# Shaping a nanobody against a LytTr domain protein

The target is a LytTr DNA-binding domain-containing protein from Arcicella: MNSSTFPVVFVKNNQLLLYKEKLKISISEIILLEAHKNYTCLYICNGKRLVVPKTLKLFEDLLINHKFYRIHRTFLINYAHLKNYNADLGEVYLTQNIKAVASRRRKLDFEVQINYLS

The starting binder is a nanobody: QVQLQESGGGLVQAGGSLRLSCAASEHIDDTYTMGWFRQAPGKEREFVAAILWSDGFTYYADSVKGRFTISRDNAKRTQYLQMSSLKPEDTAVYYCAATNGFQFGDRPEDADYWGQGTQVTVSS

In silico complex, binder last:
């Protein structure tokens, strides 16, 4: 069986496994994933930013059961790192002073998902 | 420890082309992002281009996109920066850089290794 049928990125034991398991990241250490044109940037709680040439959609699907929320075309956030939310501006404040903005289209769905009460 | 050696810099007229090379002294494992930064006089070192060693994925600063191409030759442990449609504002010392750990390599402070730099001068 050729390697083209083997997944490159997957989740096992609450870890995200990348690059044929050369990179293993505890899901709890991921603060935010940010889409760029040709890659996704992962913000890690040790201060590092990791580059992965995969779509944000791939990660959204992989992390569907881990309380990650797609708040914008370019942002997938980890609820475990949410420190504050400004509903009027759609601004999400995460650990390590990371900020992201929910799009108008996704703001209401996000608020429902986290049971936000204004 | 990886040592990086740039070559290929020089003087070129605006609109011209130049190819930079960066050879690594030892094994480059595929956890590295290899790339180029540049520094014009009086300015901070700025990101130009990077290539992820594991699968050859490339990315570029907006200012060079469409004009510069980064590539690699694993067997020679060498990366290349093909520069085309050069402009006077591309004049700088170009530095080869290597960043371990699958990191996004757009910040100078994240790089583990640097070359000595090679001067590129684009005359009008």
């Amino acid at each position: 069986m050729n390697s083209s049928t083997f997944p490159v990125v997957f989740v096992k034991n609450n870890q995200l496994l990348l690059y044929k398991e050369k990179l293993k990241i505890s899901i709890s250490e991921i603060i935010l994933l940010e889409a760029h044109k040709n890659y996704t940037c992962l913000y890690i709680c040790n201060g590092k930013r990791l580059v992965v040439p995969k779509t944000l959609k791939l990660f959204e699907d992989l992390l569907i059961n881990h309380k990650f929320y797609r708040i914008h075309r370019t942002f997938l956030i980890n609820y475990a790192h949410l420190k504050n939310y400004n509903a009027d501006l759609g601004e999400v404040y995460l650990t390590q002073n990371i900020k992201a903005v929910a799009s108008r289209r996704r703001k209401l769905d996000f608020e429902v998902q986290i049971n936000y009460l204004s | 420890q990886v040592q990086l050696q740039e070559s290929g810099g020089g003087l070129v007229q605006a609109g011209g082309s130049l190819r930079l090379s960066c050879a690594a002294s030892e094994h480059i494992d595929d956890t590295y992002t290899m790339g180029w930064f540049r520094q014009a006089p009086g300015k901070e070192r700025e990101f130009v281009a990077a290539i992820l060693w594991s699968d050859g994925f490339t990315y570029y600063a907006d200012s060079v996109k469409g004009r510069f191409t980064i590539s690699r030759d694993n067997a020679k442990r060498t990366q290349y920066l093909q520069m085309s449609s050069l402009k006077p504002e591309d004049t700088a010392v170009y530095y080869c850089a290597a960043t371990n750990g699958f990191q996004f390599g757009d910040r100078p402070e994240d790089a583990d290794y640097w070359g000595q730099g090679t001067q590129v001068t684009v005359s009008s």

Every structure and effect described here is a computed prediction, with no binding measurements behind it. Residues are numbered sequentially along each chain, without an antibody numbering scheme.

The site centers on a target strand running from K48 to V51, with target Y19, K22 and L23 forming one neighboring patch and N38, Y39 and P53 another. In the binder's CDR3 loop, F102 and F104 hydrogen-bond to that strand, backbone to backbone, while D106 forms a salt bridge with target R49. CDR2 rests against both patches, and D30 in CDR1 pairs with target K22.

Each variant is made from the best design so far, and all substitutions are in the binder.

## The contacts around target Y19 and Y39

L52I + Y59F + F102I is predicted to be strongly deleterious. Originally, L52 and F102 lie against target Y19, and Y59 against target Y39. The variant has no reliable docked position, so staying hydrophobic is apparently not enough, though no single substitution can be blamed.

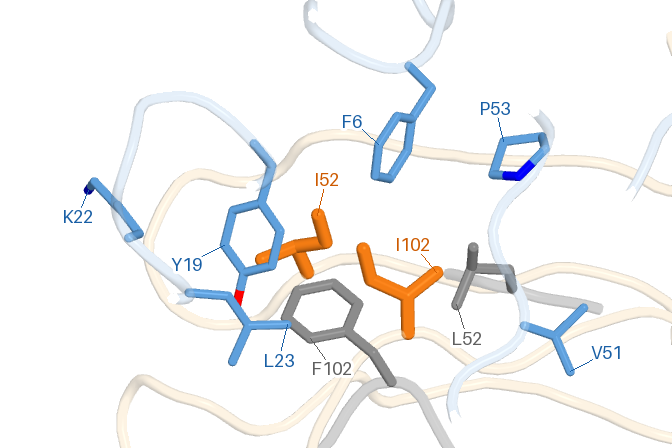
F102I and L52I near target Y19, K22, L23 and V51, with old side chains in gray, new ones in orange and target residues in blue. Throughout, dashed lines are the polar contacts of just the one model drawn; some don't hold up in repeat predictions, and the text doesn't count them.

S54L + D55E is expected to enhance affinity. S54 only grazes target Y19, and D55 target P53. Their longer replacements both settle against Y19, E55 also reaches target P7, and F104 picks up target C41. The extra reach probably helps cover the site's edge, and both substitutions carry forward.

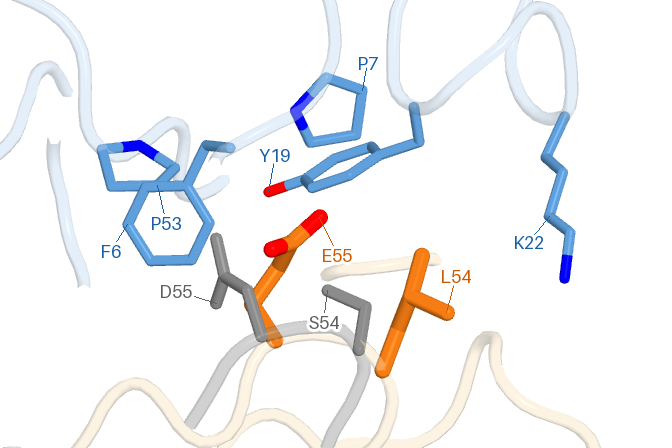
S54L and D55E beside target P7, Y19 and P53.

M34I + F57H is expected to hurt badly. M34 makes no lasting target contact, whereas F57 spreads over target N38, Y39, V51 and P53. Histidine is smaller and more polar, but without a dependable model of this complex the cause stays open.

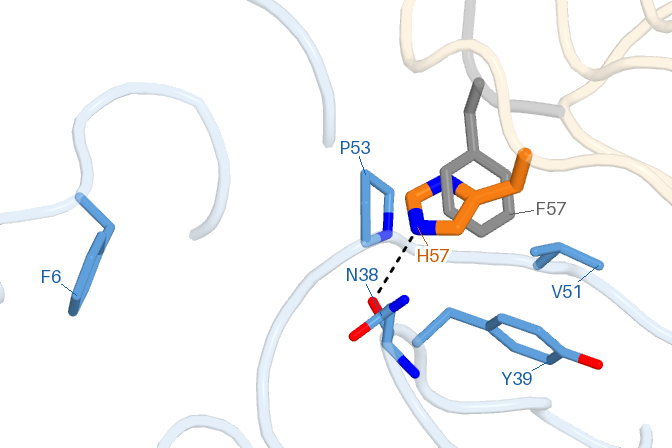
F57H among target N38, Y39, V51 and P53.

For L54F + F57I + R107F, the prediction is a large loss of affinity. It puts a bulkier group by target Y19, removes the ring at 57, and replaces an arginine that hydrogen-bonds to the backbone of target G47. That arginine also sits near the like-charged target R49, but any relief of repulsion does not rescue a variant whose placement is uncertain.

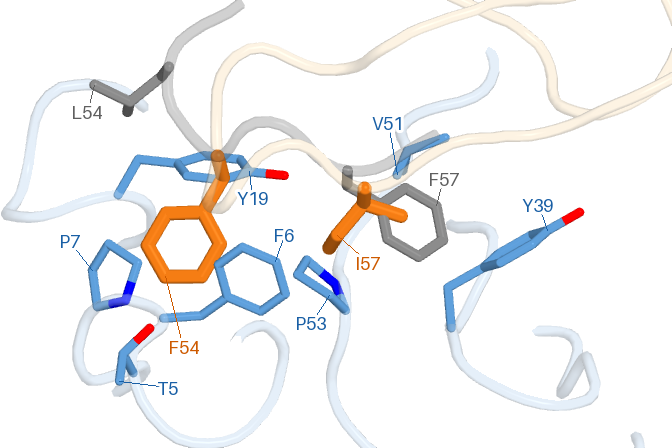
L54F and F57I laid onto the earlier design's pose, near target Y19, Y39, V51 and P53.

## CDR3 and the salt bridges

F102Y + D106S is predicted to be very harmful. Y102 keeps target Y19 and L23 and adds L50, but loses target K22 and the backbone hydrogen bond to V51. S106 gives up the salt bridge to target R49, and F104 leaves target Y39 and C41. A new salt bridge from binder D112 to target K48 apparently cannot offset this loosening.

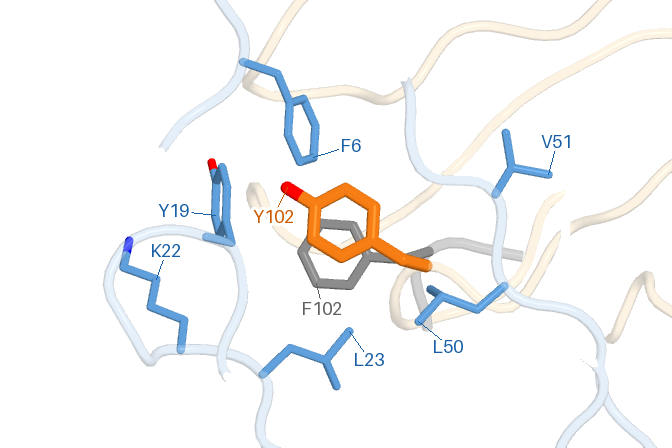
F102Y beside target Y19, K22, L23, L50 and V51.

D30S + F104G + D106M is expected to reduce affinity sharply. It removes the acids paired with target K22 and R49, along with the ring covering target Y39, C41, R49 and V51. No trustworthy binding mode emerges, plausibly because charge pairing and packing go at once.

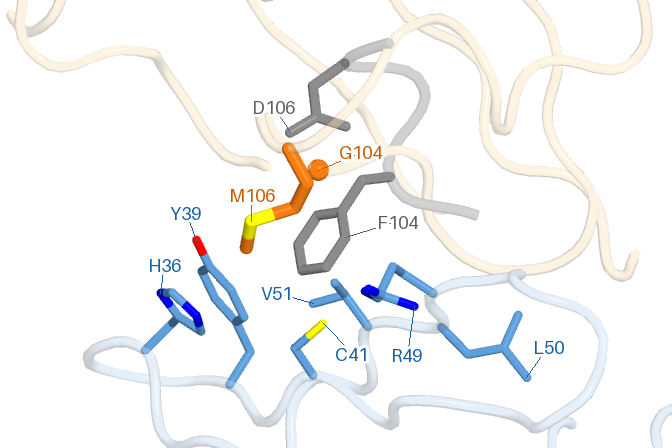
F104G and D106M near target Y39, C41, R49 and V51.

## The loops near target Y19 and K22

L54M + E55M is predicted to be deleterious. Both methionines stay on target Y19, with M54 adding target K22 and M55 trading target P7 for T5. These contacts do not explain the decline, although losing an acid near a lysine-bearing surface may contribute.

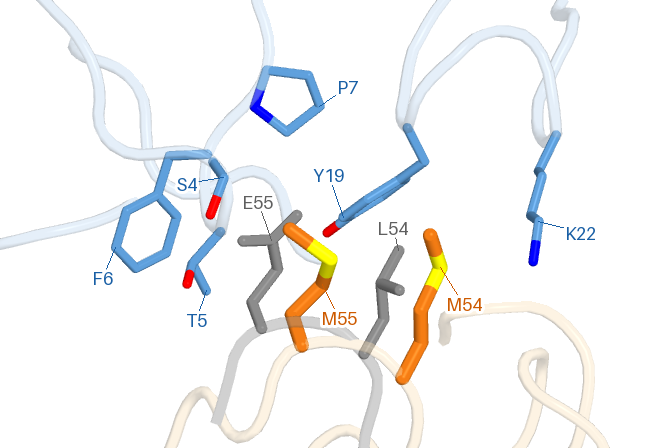
L54M and E55M near target T5, P7, Y19 and K22.

D30Y + G101W is expected to hurt greatly. D30 supplies the salt bridge to target K22, and G101 just brushes target L50. The variant cannot be placed with confidence; the lost charge, or tryptophan's bulk in place of glycine, could be responsible.

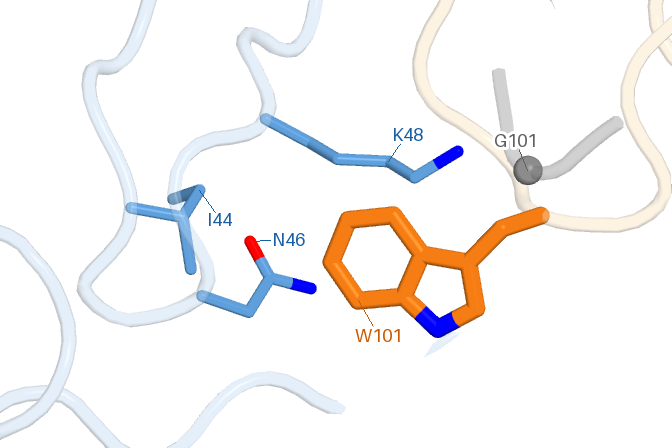
G101W with target I44, N46 and K48.

With E55L + F102Y, predicted affinity falls steeply. E55 had rested on target P7 and Y19, and F102 on target Y19, K22 and L23. The new arrangement is too uncertain to interpret, though tyrosine's added hydroxyl may fit poorly at 102.

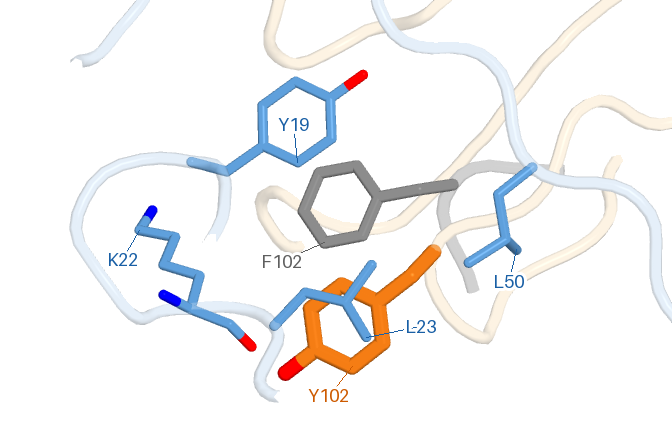
F102Y laid onto the earlier design's pose, beside target Y19, K22, L23 and L50.

## The surface from target N38 to V51

L54G + F104M is predicted to be beneficial. Glycine gives up the leucine's contact with target Y19. M104 retains the ring's partners, target Y39, C41, R49 and V51, adds L50, and restores the starting design's backbone hydrogen bond to R49. A flexible side chain may let the loop sit better on the strand, though glycine could also contribute. Both substitutions join the best design so far.

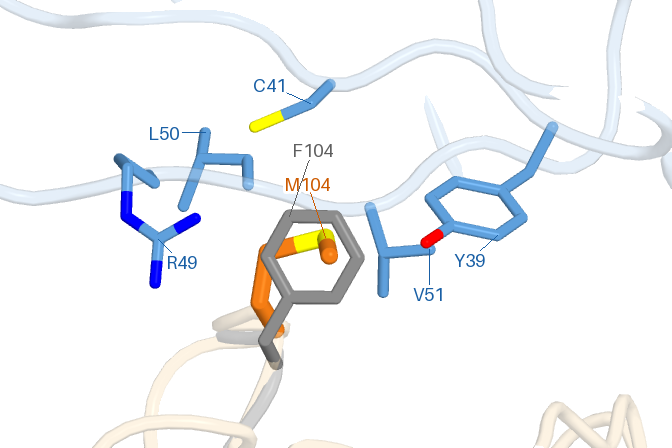
F104M against target Y39, C41, R49, L50 and V51.

M34I + F57H + M104L is predicted to be very harmful. The binder shifts on the target, and of their former partners H57 keeps only target P53 and L104 only target V51. The backbone bond to target R49 disappears, while position 34 remains out of contact.

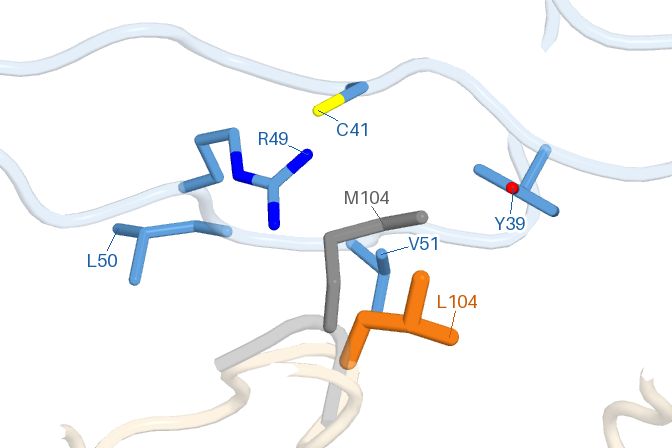
M104L near target Y39, C41, R49 and V51.

G54L + F57H + A111V is expected to reduce affinity. L54 returns to target Y19, and H57 hydrogen-bonds to target N38 while losing V51. Position 111 has no stable target contact either way. With both gains and losses, the contacts offer no clear explanation.

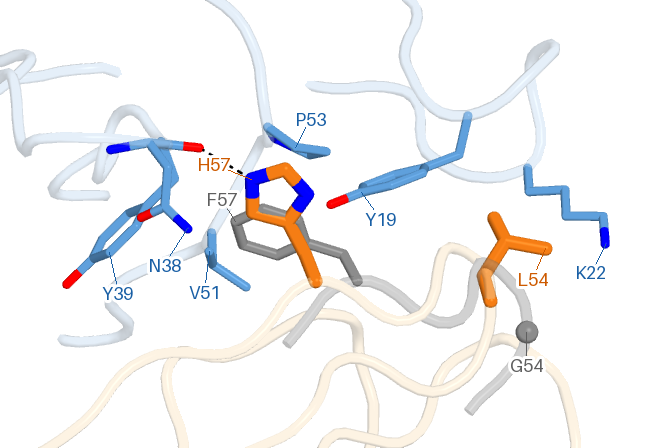
F57H and G54L near target Y19, N38, Y39 and P53.

Y32D + M104L is expected to hurt severely. The binder again shifts, leaving L104 with only target V51 and no backbone bond to R49, while F57 loses target V51. Neither residue at 32 holds the target, so any effect there is probably indirect, perhaps through loop shape.

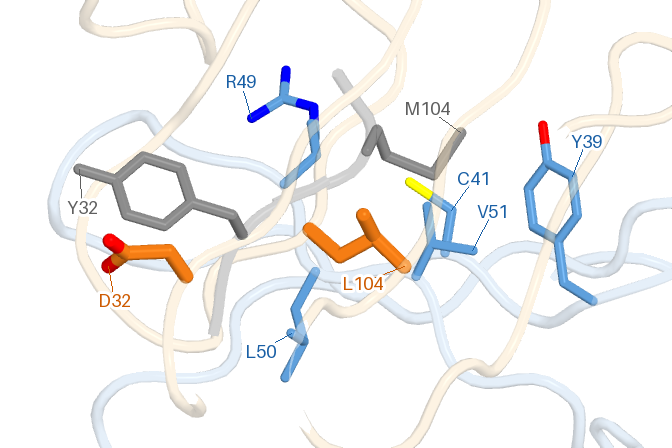
M104L and Y32D with target Y39, C41, R49 and V51.

F57H + M104L + G105L is expected to enhance affinity greatly, and all three carry forward. H57 gives up target Y39 and V51 but hydrogen-bonds to target N38, including its backbone, and the backbone of binder T58 bonds to N38 too. L104 keeps the backbone bond to target R49 and all of methionine's packing except target L50. Binder D110 gains a salt bridge to target R49, and L52 moves from target Y19 to P53.

L105 itself has no lasting target contact. Replacing glycine may steady CDR3, which would help explain why F57H + M104L fares so differently alongside M34I. That remains an inference, since G105L is never tried alone.

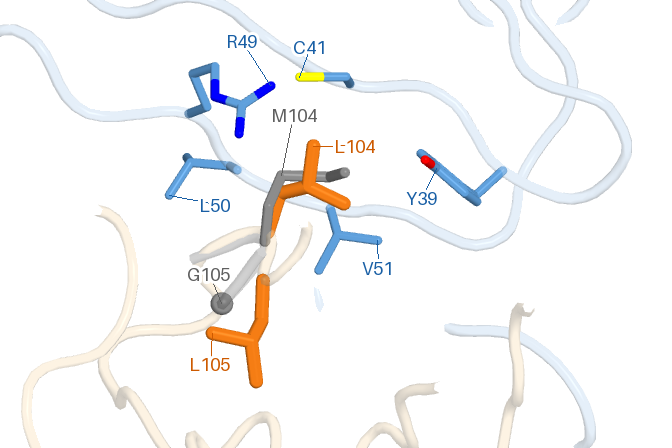
M104L and G105L beside target Y39, C41, R49, L50 and V51.

## The central strand and its CDR2 flank

E55K + Q103A is predicted to be harmful. Where E55 leans on target Y19, K55 brings a positive charge close to target K20. Alanine loses glutamine's packing against target K48 and merely skims target R49, L50 and V51. Repulsion and lost packing are both plausible causes.

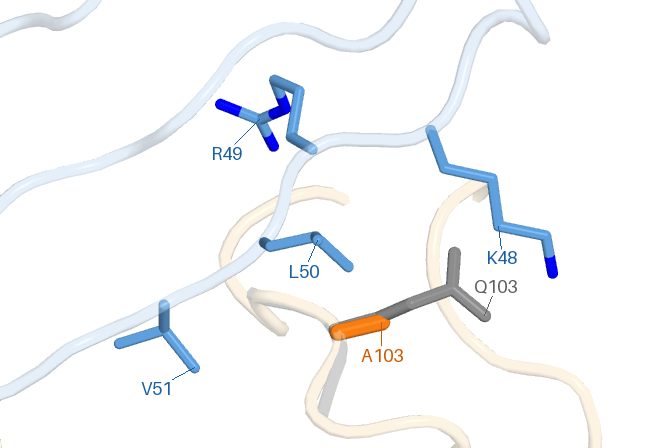
Q103A along target K48, R49, L50 and V51.

L52P + F102Y is predicted to be strongly deleterious. Proline loses leucine's contacts with target V51 and P53. Nearby, E55 leaves target Y19 and H57 loses its hydrogen bonds to target N38, suggesting a distorted CDR2. Y102 keeps the backbone bond to target V51 but loses K22.

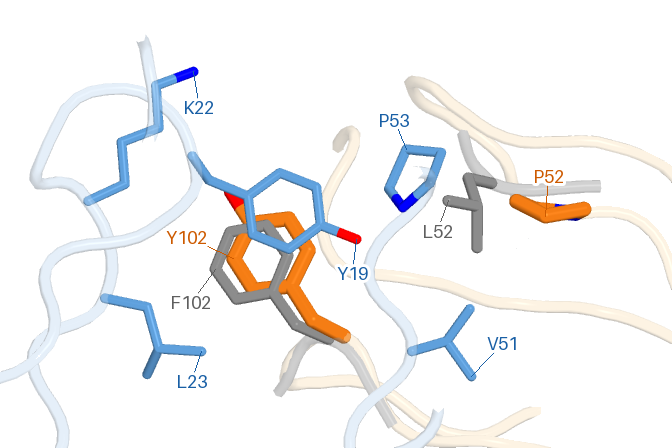
F102Y and L52P near target Y19, K22, L23, V51 and P53.

## What this target wants from a binder

The best design overall carries S54G + D55E + F57H + F104L + G105L. It has a confidently modelled interface and is predicted to be a large improvement on the start.

Its sequence is: QVQLQESGGGLVQAGGSLRLSCAASEHIDDTYTMGWFRQAPGKEREFVAAILWGEGHTYYADSVKGRFTISRDNAKRTQYLQMSSLKPEDTAVYYCAATNGFQLLDRPEDADYWGQGTQVTVSS

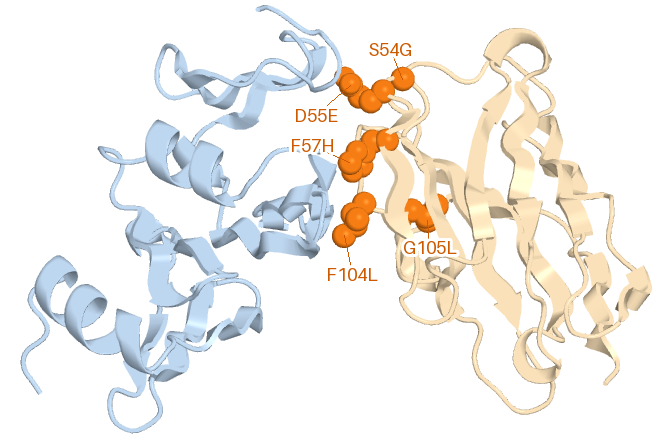
The whole final complex, with the target in pale blue, the binder in pale orange and side chains that differ from the start as orange spheres.

The predictions favor a CDR3 that pairs its backbone with target V51 and R49 through binder positions 102 and 104. Phenylalanine suits 102, against target Y19, K22 and L23. Position 104 calls for a hydrophobic side chain over target Y39, C41 and V51, with leucine favored only in the variant that also has L105.

In CDR2, they favor leucine at 52, tyrosine at 59 against target Y39, and, alongside L104 and L105, a histidine at 57 that hydrogen-bonds to target N38. Acids suit this basic surface: binder D30 pairs with target K22, D106 and D110 pair with target R49, and E55 rests on target Y19.

The predictions disfavor variants that remove the acids at 30, 55 or 106, replace F102, strip the side chain from 104 or put proline at 52. Variants altering binder Y32, M34 or G101 also fare poorly, despite little direct contact there. Every variant combines substitutions, so these preferences apply most safely to combinations.